# Editing a minibinder against a DUF4259 protein

The target is a DUF4259 domain-containing protein from Eubacteriales.

Target sequence: MGSWGVKALESDNGLDLIFLLRTEYLPNHKKLTLGGLIGFLKEEGFLGETVSEIDFLYDNTAIALAELYSEWQKTGKLNYDDEDSNVWSAITNFSASATARKDLLRRLRSIKNQVLDEDGEREIVELWKESNHWESWDKHLDSLIELLQQE

Starting binder: SNRRRLFRYYRRLRNGGDDRDERMFRRYLFFYIRELTENGDDEAVEELARELGDDYYDRVERFYRNYRPDLPRRRRERRLQ

Here is the predicted structure of the unmutated complex.
Amino acid sequence: MGSWGVKALESDNGLDLIFLLRTEYLPNHKKLTLGGLIGFLKEEGFLGETVSEIDFLYDNTAIALAELYSEWQKTGKLNYDDEDSNVWSAITNFSASATARKDLLRRLRSIKNQVLDEDGEREIVELWKESNHWESWDKHLDSLIELLQQE
Amino acid sequence: SNRRRLFRYYRRLRNGGDDRDERMFRRYLFFYIRELTENGDDEAVEELARELGDDYYDRVERFYRNYRPDLPRRRRERRLQ
């Protein structure tokens, strides 16, 4: 599974997302919008065009986006730079329209409700249920859904 | 494999592929370069850049150049099984 915590950002695919954004998006975007990130990640094949496209990477990306937004709401900053970069620390704003929040919320609810793919599977749910961390992960997902519902 | 999937979608694009084919191509380009970088396979990266041509040359080079700083940390930090 390539994870070292229950956050989607604490995983191999979390580092992939951080690297993709650092390299291909953040140099040109100092003010973030959730909708802009969703659109970019669809173009890069990290999110499905619709909630009905079920894929482990899509699910991990959706959760990680909610984590980034949550971190901004709590602290007013995102700090994923290493010694050789400053693109994350250069972010001055991160806003989310009602439409973008609703889009992300639908994606997280699809995961929470364990909506199945064409093979009758929801891979991210199955992997966490097989781990010793299911309850912690499930509670974390609930906290992200709660955040997005507030508006 | 990431390479097989990448070139499957690359061929679809060359034969009149759609937006979904491009999105999947971009996904597997990312993951194939990650694989090559983790393996230190500089020759395969150079071959990939030549194969995909001018349209993707700079993207391949940016991913390869910038991805290396994370490799040792990712290997050490894999904890949950």
């Amino acid at each position: 599974m390539g994870s070292w915590g229950v956050k989607a950002l604490e995983s191999d695919n979390g580092l992939d997302l951080i690297f993709l954004l650092r390299t291909e998006y953040l140099p040109n975007h100092k003010k973030l919008t959730l909708g802009g990130l969703i659109g970019f990640l669809k173009e890069e094949g990290f999110l499905g065009e619709t909630v009905s496209e079920i894929d482990f990477l899509y699910d991990n990306t959706a959760i990680a986006l909610a984590e980034l937004y949550s971190e901004w709401q709590k602290t007013g900053k995102l700090n994923y730079d290493d010694e050789d970069s400053n693109v994350w620390s250069a972010i001055t704003n991160f806003s989310a329209s009602a439409t973008a929040r609703k889009d992300l919320l639908r994606r997280l609810r699809s995961i929470k409700n364990q909506v199945l793919d064409e093979d009758g599977e929801r891979e991210i749910v199955e992997l966490w249920k097989e781990s010793n961390h299911w309850e912690s992960w499930d509670k974390h997902l609930d906290s992200l859904i709660e955040l997005l519902q507030q508006e | 494999s990431n390479r097989r999937r990448l070139f499957r979608y690359y061929r679809r694009l060359r034969n009149g592929g759609d937006d979904r084919d491009e999105r999947m191509f971009r996904r597997y380009l990312f993951f194939y370069i990650r694989e090559l970088t983790e393996n230190g396979d500089d020759e395969a990266v150079e071959e990939l850049a030549r194969e995909l041509g001018d349209d993707y040359y700079d993207r391949v080079e940016r991913f390869y150049r910038n991805y290396r700083p994370d490799l040792p940390r990712r290997r050490r930090e894999r904890r949950l099984q």

All structures and binding changes here are computed predictions, not laboratory measurements.

## The faces of binder helices 2 and 4

Problem 1. Binder Phe30 rests against target Asp16, Phe19, Leu20 and Phe46, and binder Tyr67 against that same Phe19. How does binding shift, if at all, with Phe30 to Leu and Tyr67 to Leu?

Solution. Predicted binding shifts downward. Neither leucine holds a contact, and the binder changes position. The aromatic rings may cover this greasy patch better, though either edit could be responsible.

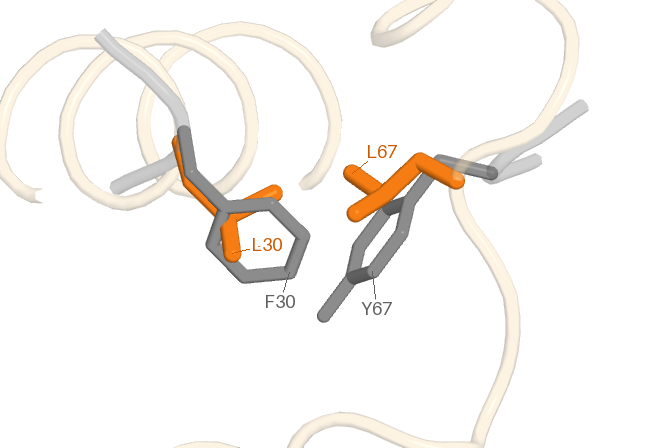
Binder Phe30 to Leu and Tyr67 to Leu, with no target residue near enough to draw; close-ups show old side chains gray, new ones orange and target residues blue. Throughout, dashed lines are the polar contacts of just the one model drawn; the description keeps to bonds found in a majority of the models.

Problem 2. Binder Arg23 touches target Lys42 and Glu43 and forms a salt bridge with Glu49; binder Arg78 grazes target Trp4. Do Arg23 to Asp and Arg78 to Met give tighter binding than the parent sequence, our best so far?

Solution. No, predicted binding is much looser. The binder moves, Asp23 loses its hold, and Met78 only brushes the target. Nearby target glutamates plausibly repel the aspartate.

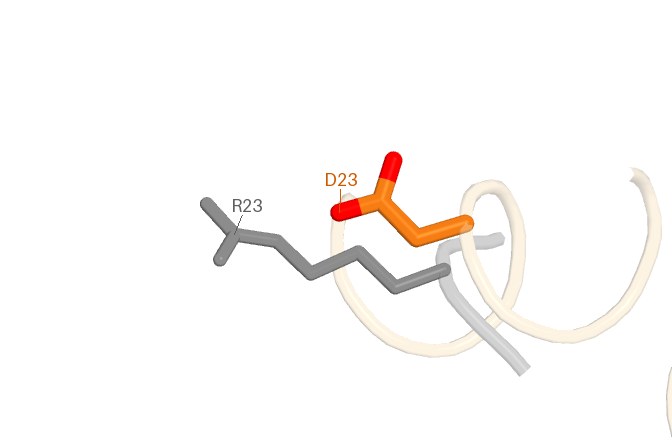
Binder Arg23 to Asp, with no target residue in range.

Problem 3. Binder Arg34 bridges to target Asp16, while binder Arg79 skims target Ser3 and Trp4. Should we worry that Arg34 to Tyr and Arg79 to Asn might wreck binding?

Solution. Yes, binding is predicted to worsen sharply, and no reliable pose emerges. Losing the charge that pairs with target Asp16 is a likely, but unisolated, cause.

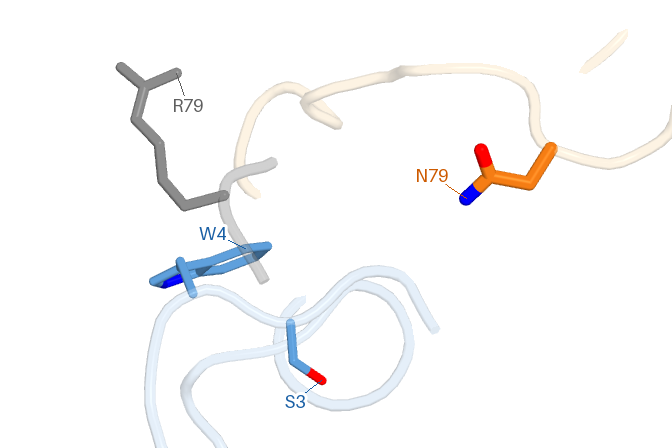
Binder Arg79 to Asn beside target Ser3 and Trp4.

Problem 4. Binder Phe30 covers the target's Phe19 patch, whereas binder Arg73 has no lasting contact. What do Phe30 to Asn and Arg73 to Thr do to binding?

Solution. They weaken predicted binding. The pose slips, and neither new residue engages. Small, polar asparagine seems a poor replacement for a buried ring.

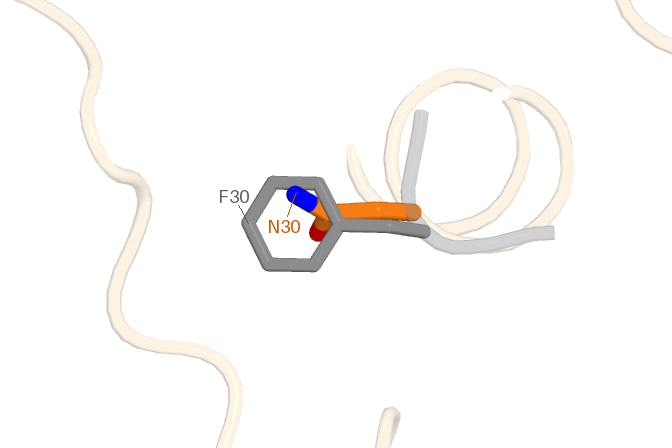
Binder Phe30 to Asn, with no target residue in range.

Problem 5. Binder Leu80 lies against target Ser3, Trp4, Gly5, Trp128 and His133, far along the chain from binder Phe30 on its patch. Would dropping Phe30 to Leu with Leu80 to Arg mean missing a better binder?

Solution. No, predicted binding declines steeply. Both positions lose contact as the binder shifts, perhaps because two hydrophobic anchors go at once.

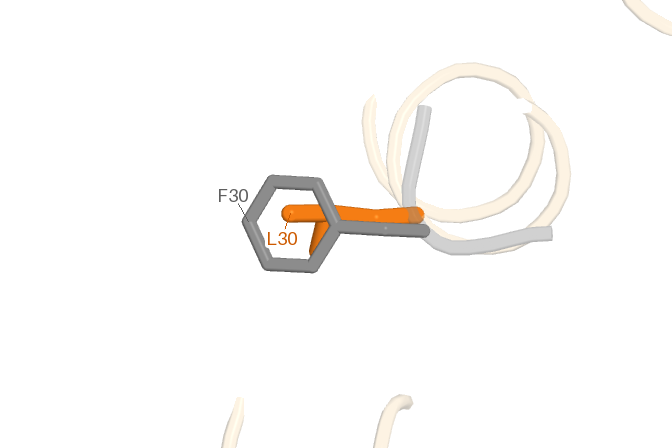
Binder Phe30 to Leu, with no target residue in range.

Problem 6. Again we take binder Phe30, on the target's Phe19 patch, and the unengaged binder Arg73. Which way does binding move with Phe30 to Leu and Arg73 to Asn?

Solution. It moves downward in the prediction. The binder docks differently, with neither new residue in steady contact. Since position 73 had no hold to lose, suspicion falls on the missing ring.

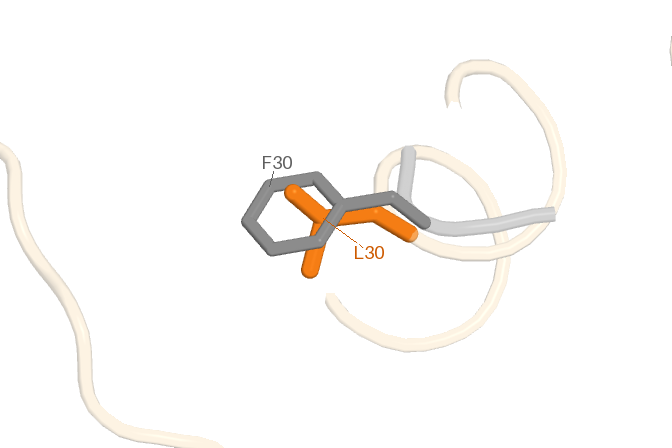
Binder Phe30 to Leu, with no target neighbour drawn.

Problem 7. Binder Phe31 meets target Asp16, Phe46 and Leu57; binder Phe63 meets target Phe19, Leu20, Thr23 and Glu24. Do Phe31 to Arg and Phe63 to Asn tighten binding?

Solution. No, it is predicted to be far weaker, with no trustworthy pose. Charged and polar groups probably cannot replace two rings against largely nonpolar surface.

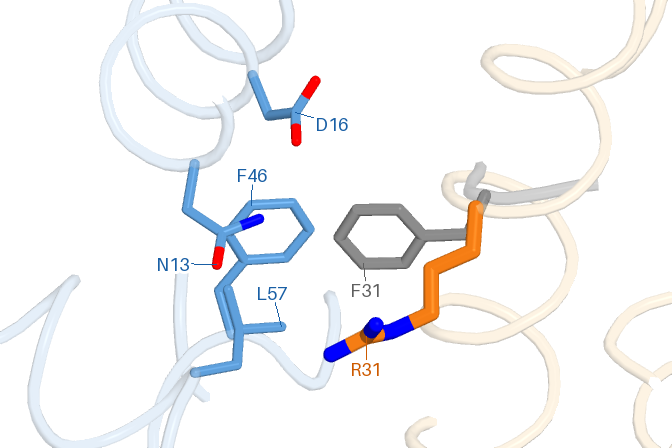
Binder Phe31 to Arg among target Asn13, Asp16, Phe46 and Leu57.

## Around target Glu49 and Phe19

Problem 8. Binder Arg23 sits by target Lys42 and Glu43 and pairs with Glu49; binder Tyr67 touches target Phe19. Could Arg23 to Gln and Tyr67 to Phe ruin binding?

Solution. No, they are predicted to enhance it, and this becomes the parent sequence. Gln23 keeps those neighbours and hydrogen-bonds to target Glu49, while Phe67 stays on target Phe19. Binder Asp70 gains contact with target Phe19 and a salt bridge to Arg22. Glutamine may ease repulsion from target Lys42, and shedding the hydroxyl may suit the greasy patch; we cannot divide the credit.

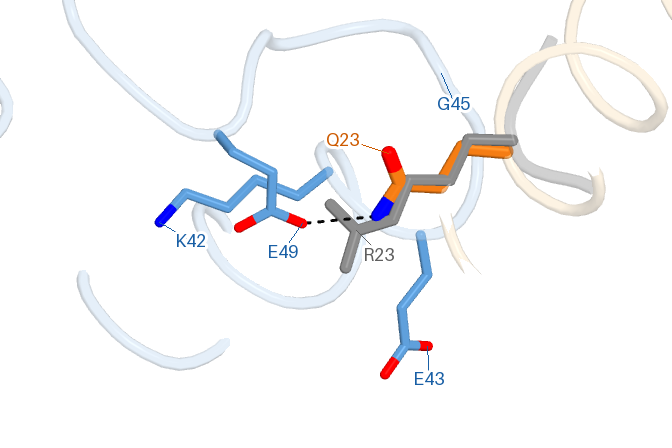
Binder Arg23 to Gln near target Lys42, Glu43, Gly45 and Glu49.

Problem 9. Binder Phe30 and Phe67 both touch target Phe19. What happens with Phe30 to Leu and Phe67 to Tyr?

Solution. Predicted binding weakens. The binder shifts, and positions 23, 30 and 67 let go. Tyrosine made its contact in the starting design, so Leu30 is the likelier cause of the movement.

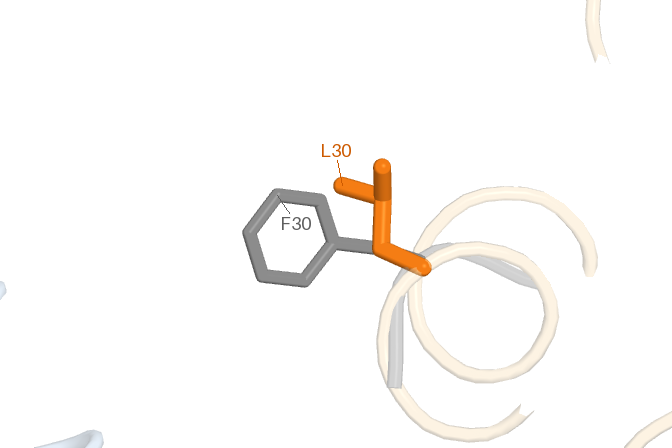
Binder Phe30 to Leu, with no target residue in range.

Problem 10. Binder Glu77 leans on target Trp4, and binder Phe30 still covers its patch. If we discard Phe30 to Leu with Glu77 to Leu, do we miss a better binder?

Solution. No, predicted binding falls heavily. Leu77 still touches target Trp4, but Leu30 disengages as the pose moves. The contacts do not explain why this fall is so large.

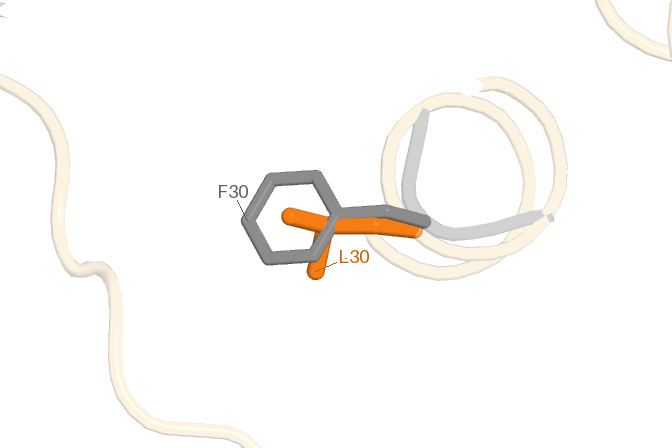
Binder Phe30 to Leu, with no target neighbour drawn.

Problem 11. Binder Arg20 bridges to target Glu53, and binder Gln23 hydrogen-bonds to target Glu49. How does binding shift with Arg20 to His and Gln23 to Thr?

Solution. Predicted binding barely shifts, and the parent sequence stays. His20 loses the bridge, while Thr23 hydrogen-bonds to the backbone of target Glu43. Binder Arg27 also loses backbone hydrogen bonds. This edge seems to tolerate different neutral polar arrangements.

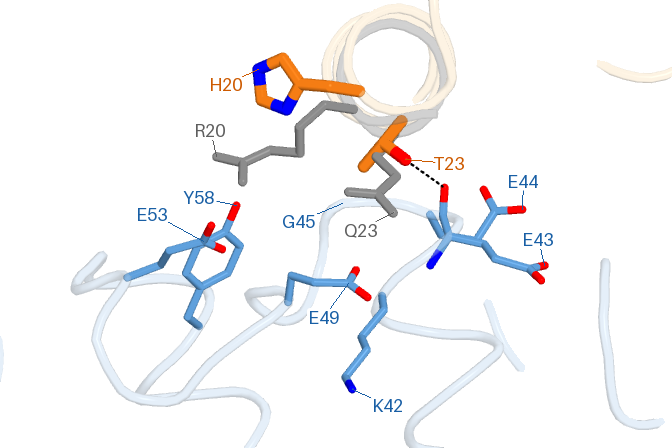
Binder Gln23 to Thr and Arg20 to His near target Lys42, Glu43, Glu49 and Glu53.

## Around target Trp4, Leu15 and the neighbouring patch

Problem 12. Binder Pro69 has no steady partner, and binder Glu77 touches target Trp4. Do Pro69 to Arg and Glu77 to Leu bind the target more tightly?

Solution. Yes, more tightly by prediction, and both edits enter the parent sequence. Leu77 spans target Trp4 and Leu15, a natural setting for a hydrophobic side chain. Arg69 reaches target Asp84, though it also approaches the like-charged Arg22, and removing proline may steady the helix. Either edit could drive the gain. Leu77 also appeared in round 10, so a poor pair need not condemn both members.

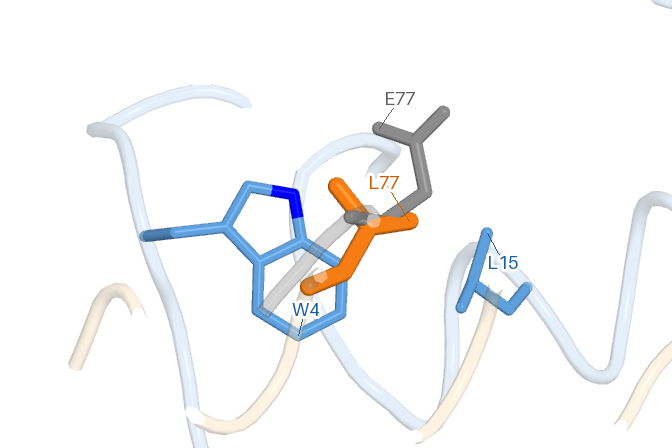
Binder Glu77 to Leu against target Trp4 and Leu15.

Problem 13. Binder Phe30 covers target Asp16, Phe19, Leu20 and Phe46; binder Leu77 spans target Trp4 and Leu15. Should Phe30 to Arg and Leu77 to Met worry us?

Solution. Yes, binding is predicted to worsen. Arg30 touches target Leu20 and bridges to Glu24 and Glu44, but binder Arg59 loses those same bridges. Met77 keeps only target Leu15. The variant apparently gives up packing merely to reassign salt bridges.

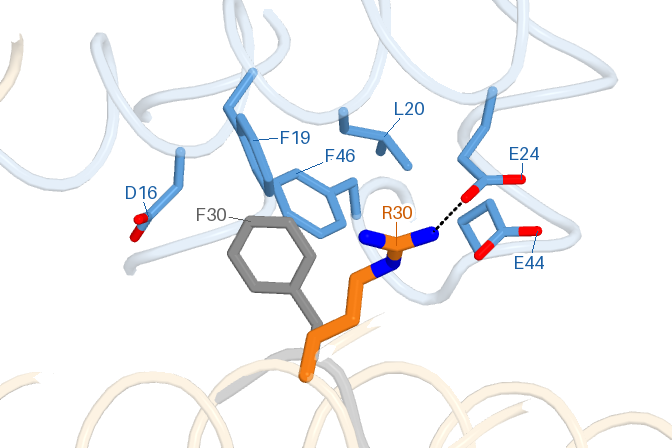
Binder Phe30 to Arg among target Asp16, Phe19, Leu20, Glu24, Glu44 and Phe46.

Problem 14. Binder Arg74 hydrogen-bonds to the backbone of target Asp12, touches Leu15 and bridges to Asp16; binder Leu77 meets target Trp4 and Leu15. What do Arg74 to Trp and Leu77 to Trp do?

Solution. They weaken predicted binding. Trp74 retains only target Leu15, and Trp77 only target Trp4. Extra bulk seemingly cannot repay the lost polar bonds and leucine's fit.

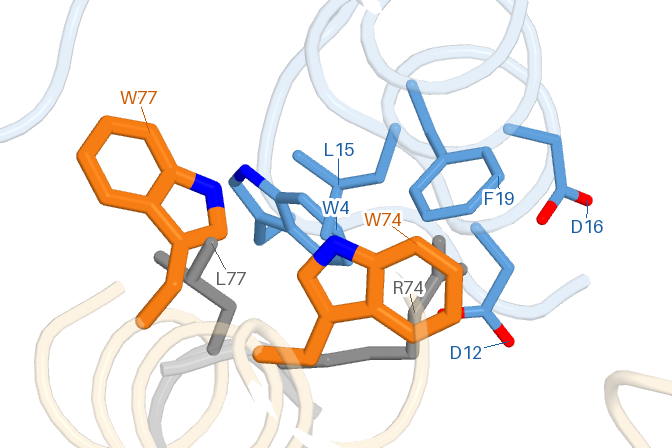
Binder Arg74 to Trp and Leu77 to Trp near target Trp4, Asp12, Leu15 and Asp16.

Problem 15. Binder Phe63 rests on target Phe19 and Glu24, and binder Arg78 pairs with target Asp12. Would skipping Phe63 to Gln with Arg78 to Phe cost us a better binder?

Solution. No, predicted binding drops sharply. In a displaced pose, Gln63 holds nothing and Phe78 finds target Leu15. That contact probably cannot offset losing both a ring and a salt bridge.

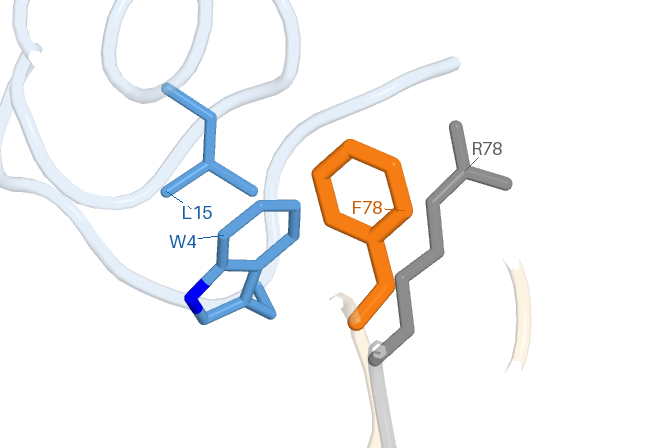
Binder Arg78 to Phe beside target Trp4 and Leu15.

Problem 16. Binder Phe30 occupies the target's Phe19 patch, and binder Leu77 lies across target Trp4 and Leu15. Where does binding go with Phe30 to Asn and Leu77 to Phe?

Solution. Far downward, in the prediction. Phe77 keeps both partners, but Asn30 makes no stable contact and the binder shifts, again suggesting that the ring at 30 helps set the pose.

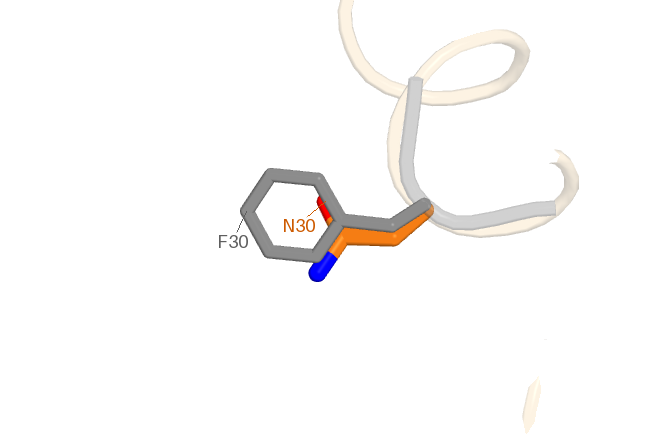
Binder Phe30 to Asn, with no target residue in range.

## What this target wants

The best design comes from round 12 and carries Arg23 to Gln, Tyr67 to Phe, Pro69 to Arg and Glu77 to Leu. Its interface is modelled confidently, and it is predicted to bind better than the starting design.

Final binder: SNRRRLFRYYRRLRNGGDDRDEQMFRRYLFFYIRELTENGDDEAVEELARELGDDYYDRVERFYRNFRRDLPRRRRLRRLQ

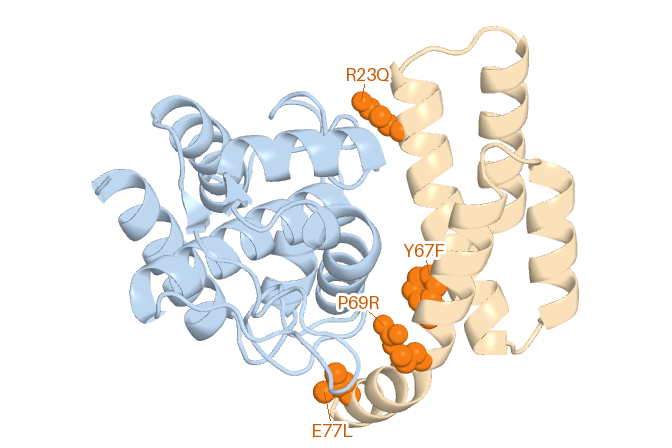
The final complex, with the target pale blue, the binder pale orange and changed side chains as orange spheres.

The predictions favor an aromatic core, with binder Phe30, Phe31, Phe63 and Phe67 covering target Phe19, Leu20, Phe46 and Leu57. The case is strongest for Phe30, since every variant replacing it fares worse, although edits always come in pairs. Binder position 77 appears to suit leucine, which reaches both target Trp4 and Leu15.

Around that core, the predictions favor arginines facing the target's acids: binder Arg34 and Arg74 at Asp16, Arg78 at Asp12, and Arg59 at Glu24 and Glu44. Binder Arg26, Arg27 and Arg62 add further bridges but are untested. Binder position 23 accommodates a neutral polar side chain, either glutamine or threonine.

The changes to avoid, by these predictions, are smaller or polar replacements for the core rings, an acid at binder position 23, and aromatic swaps for arginines that hold target Asp12 and Asp16.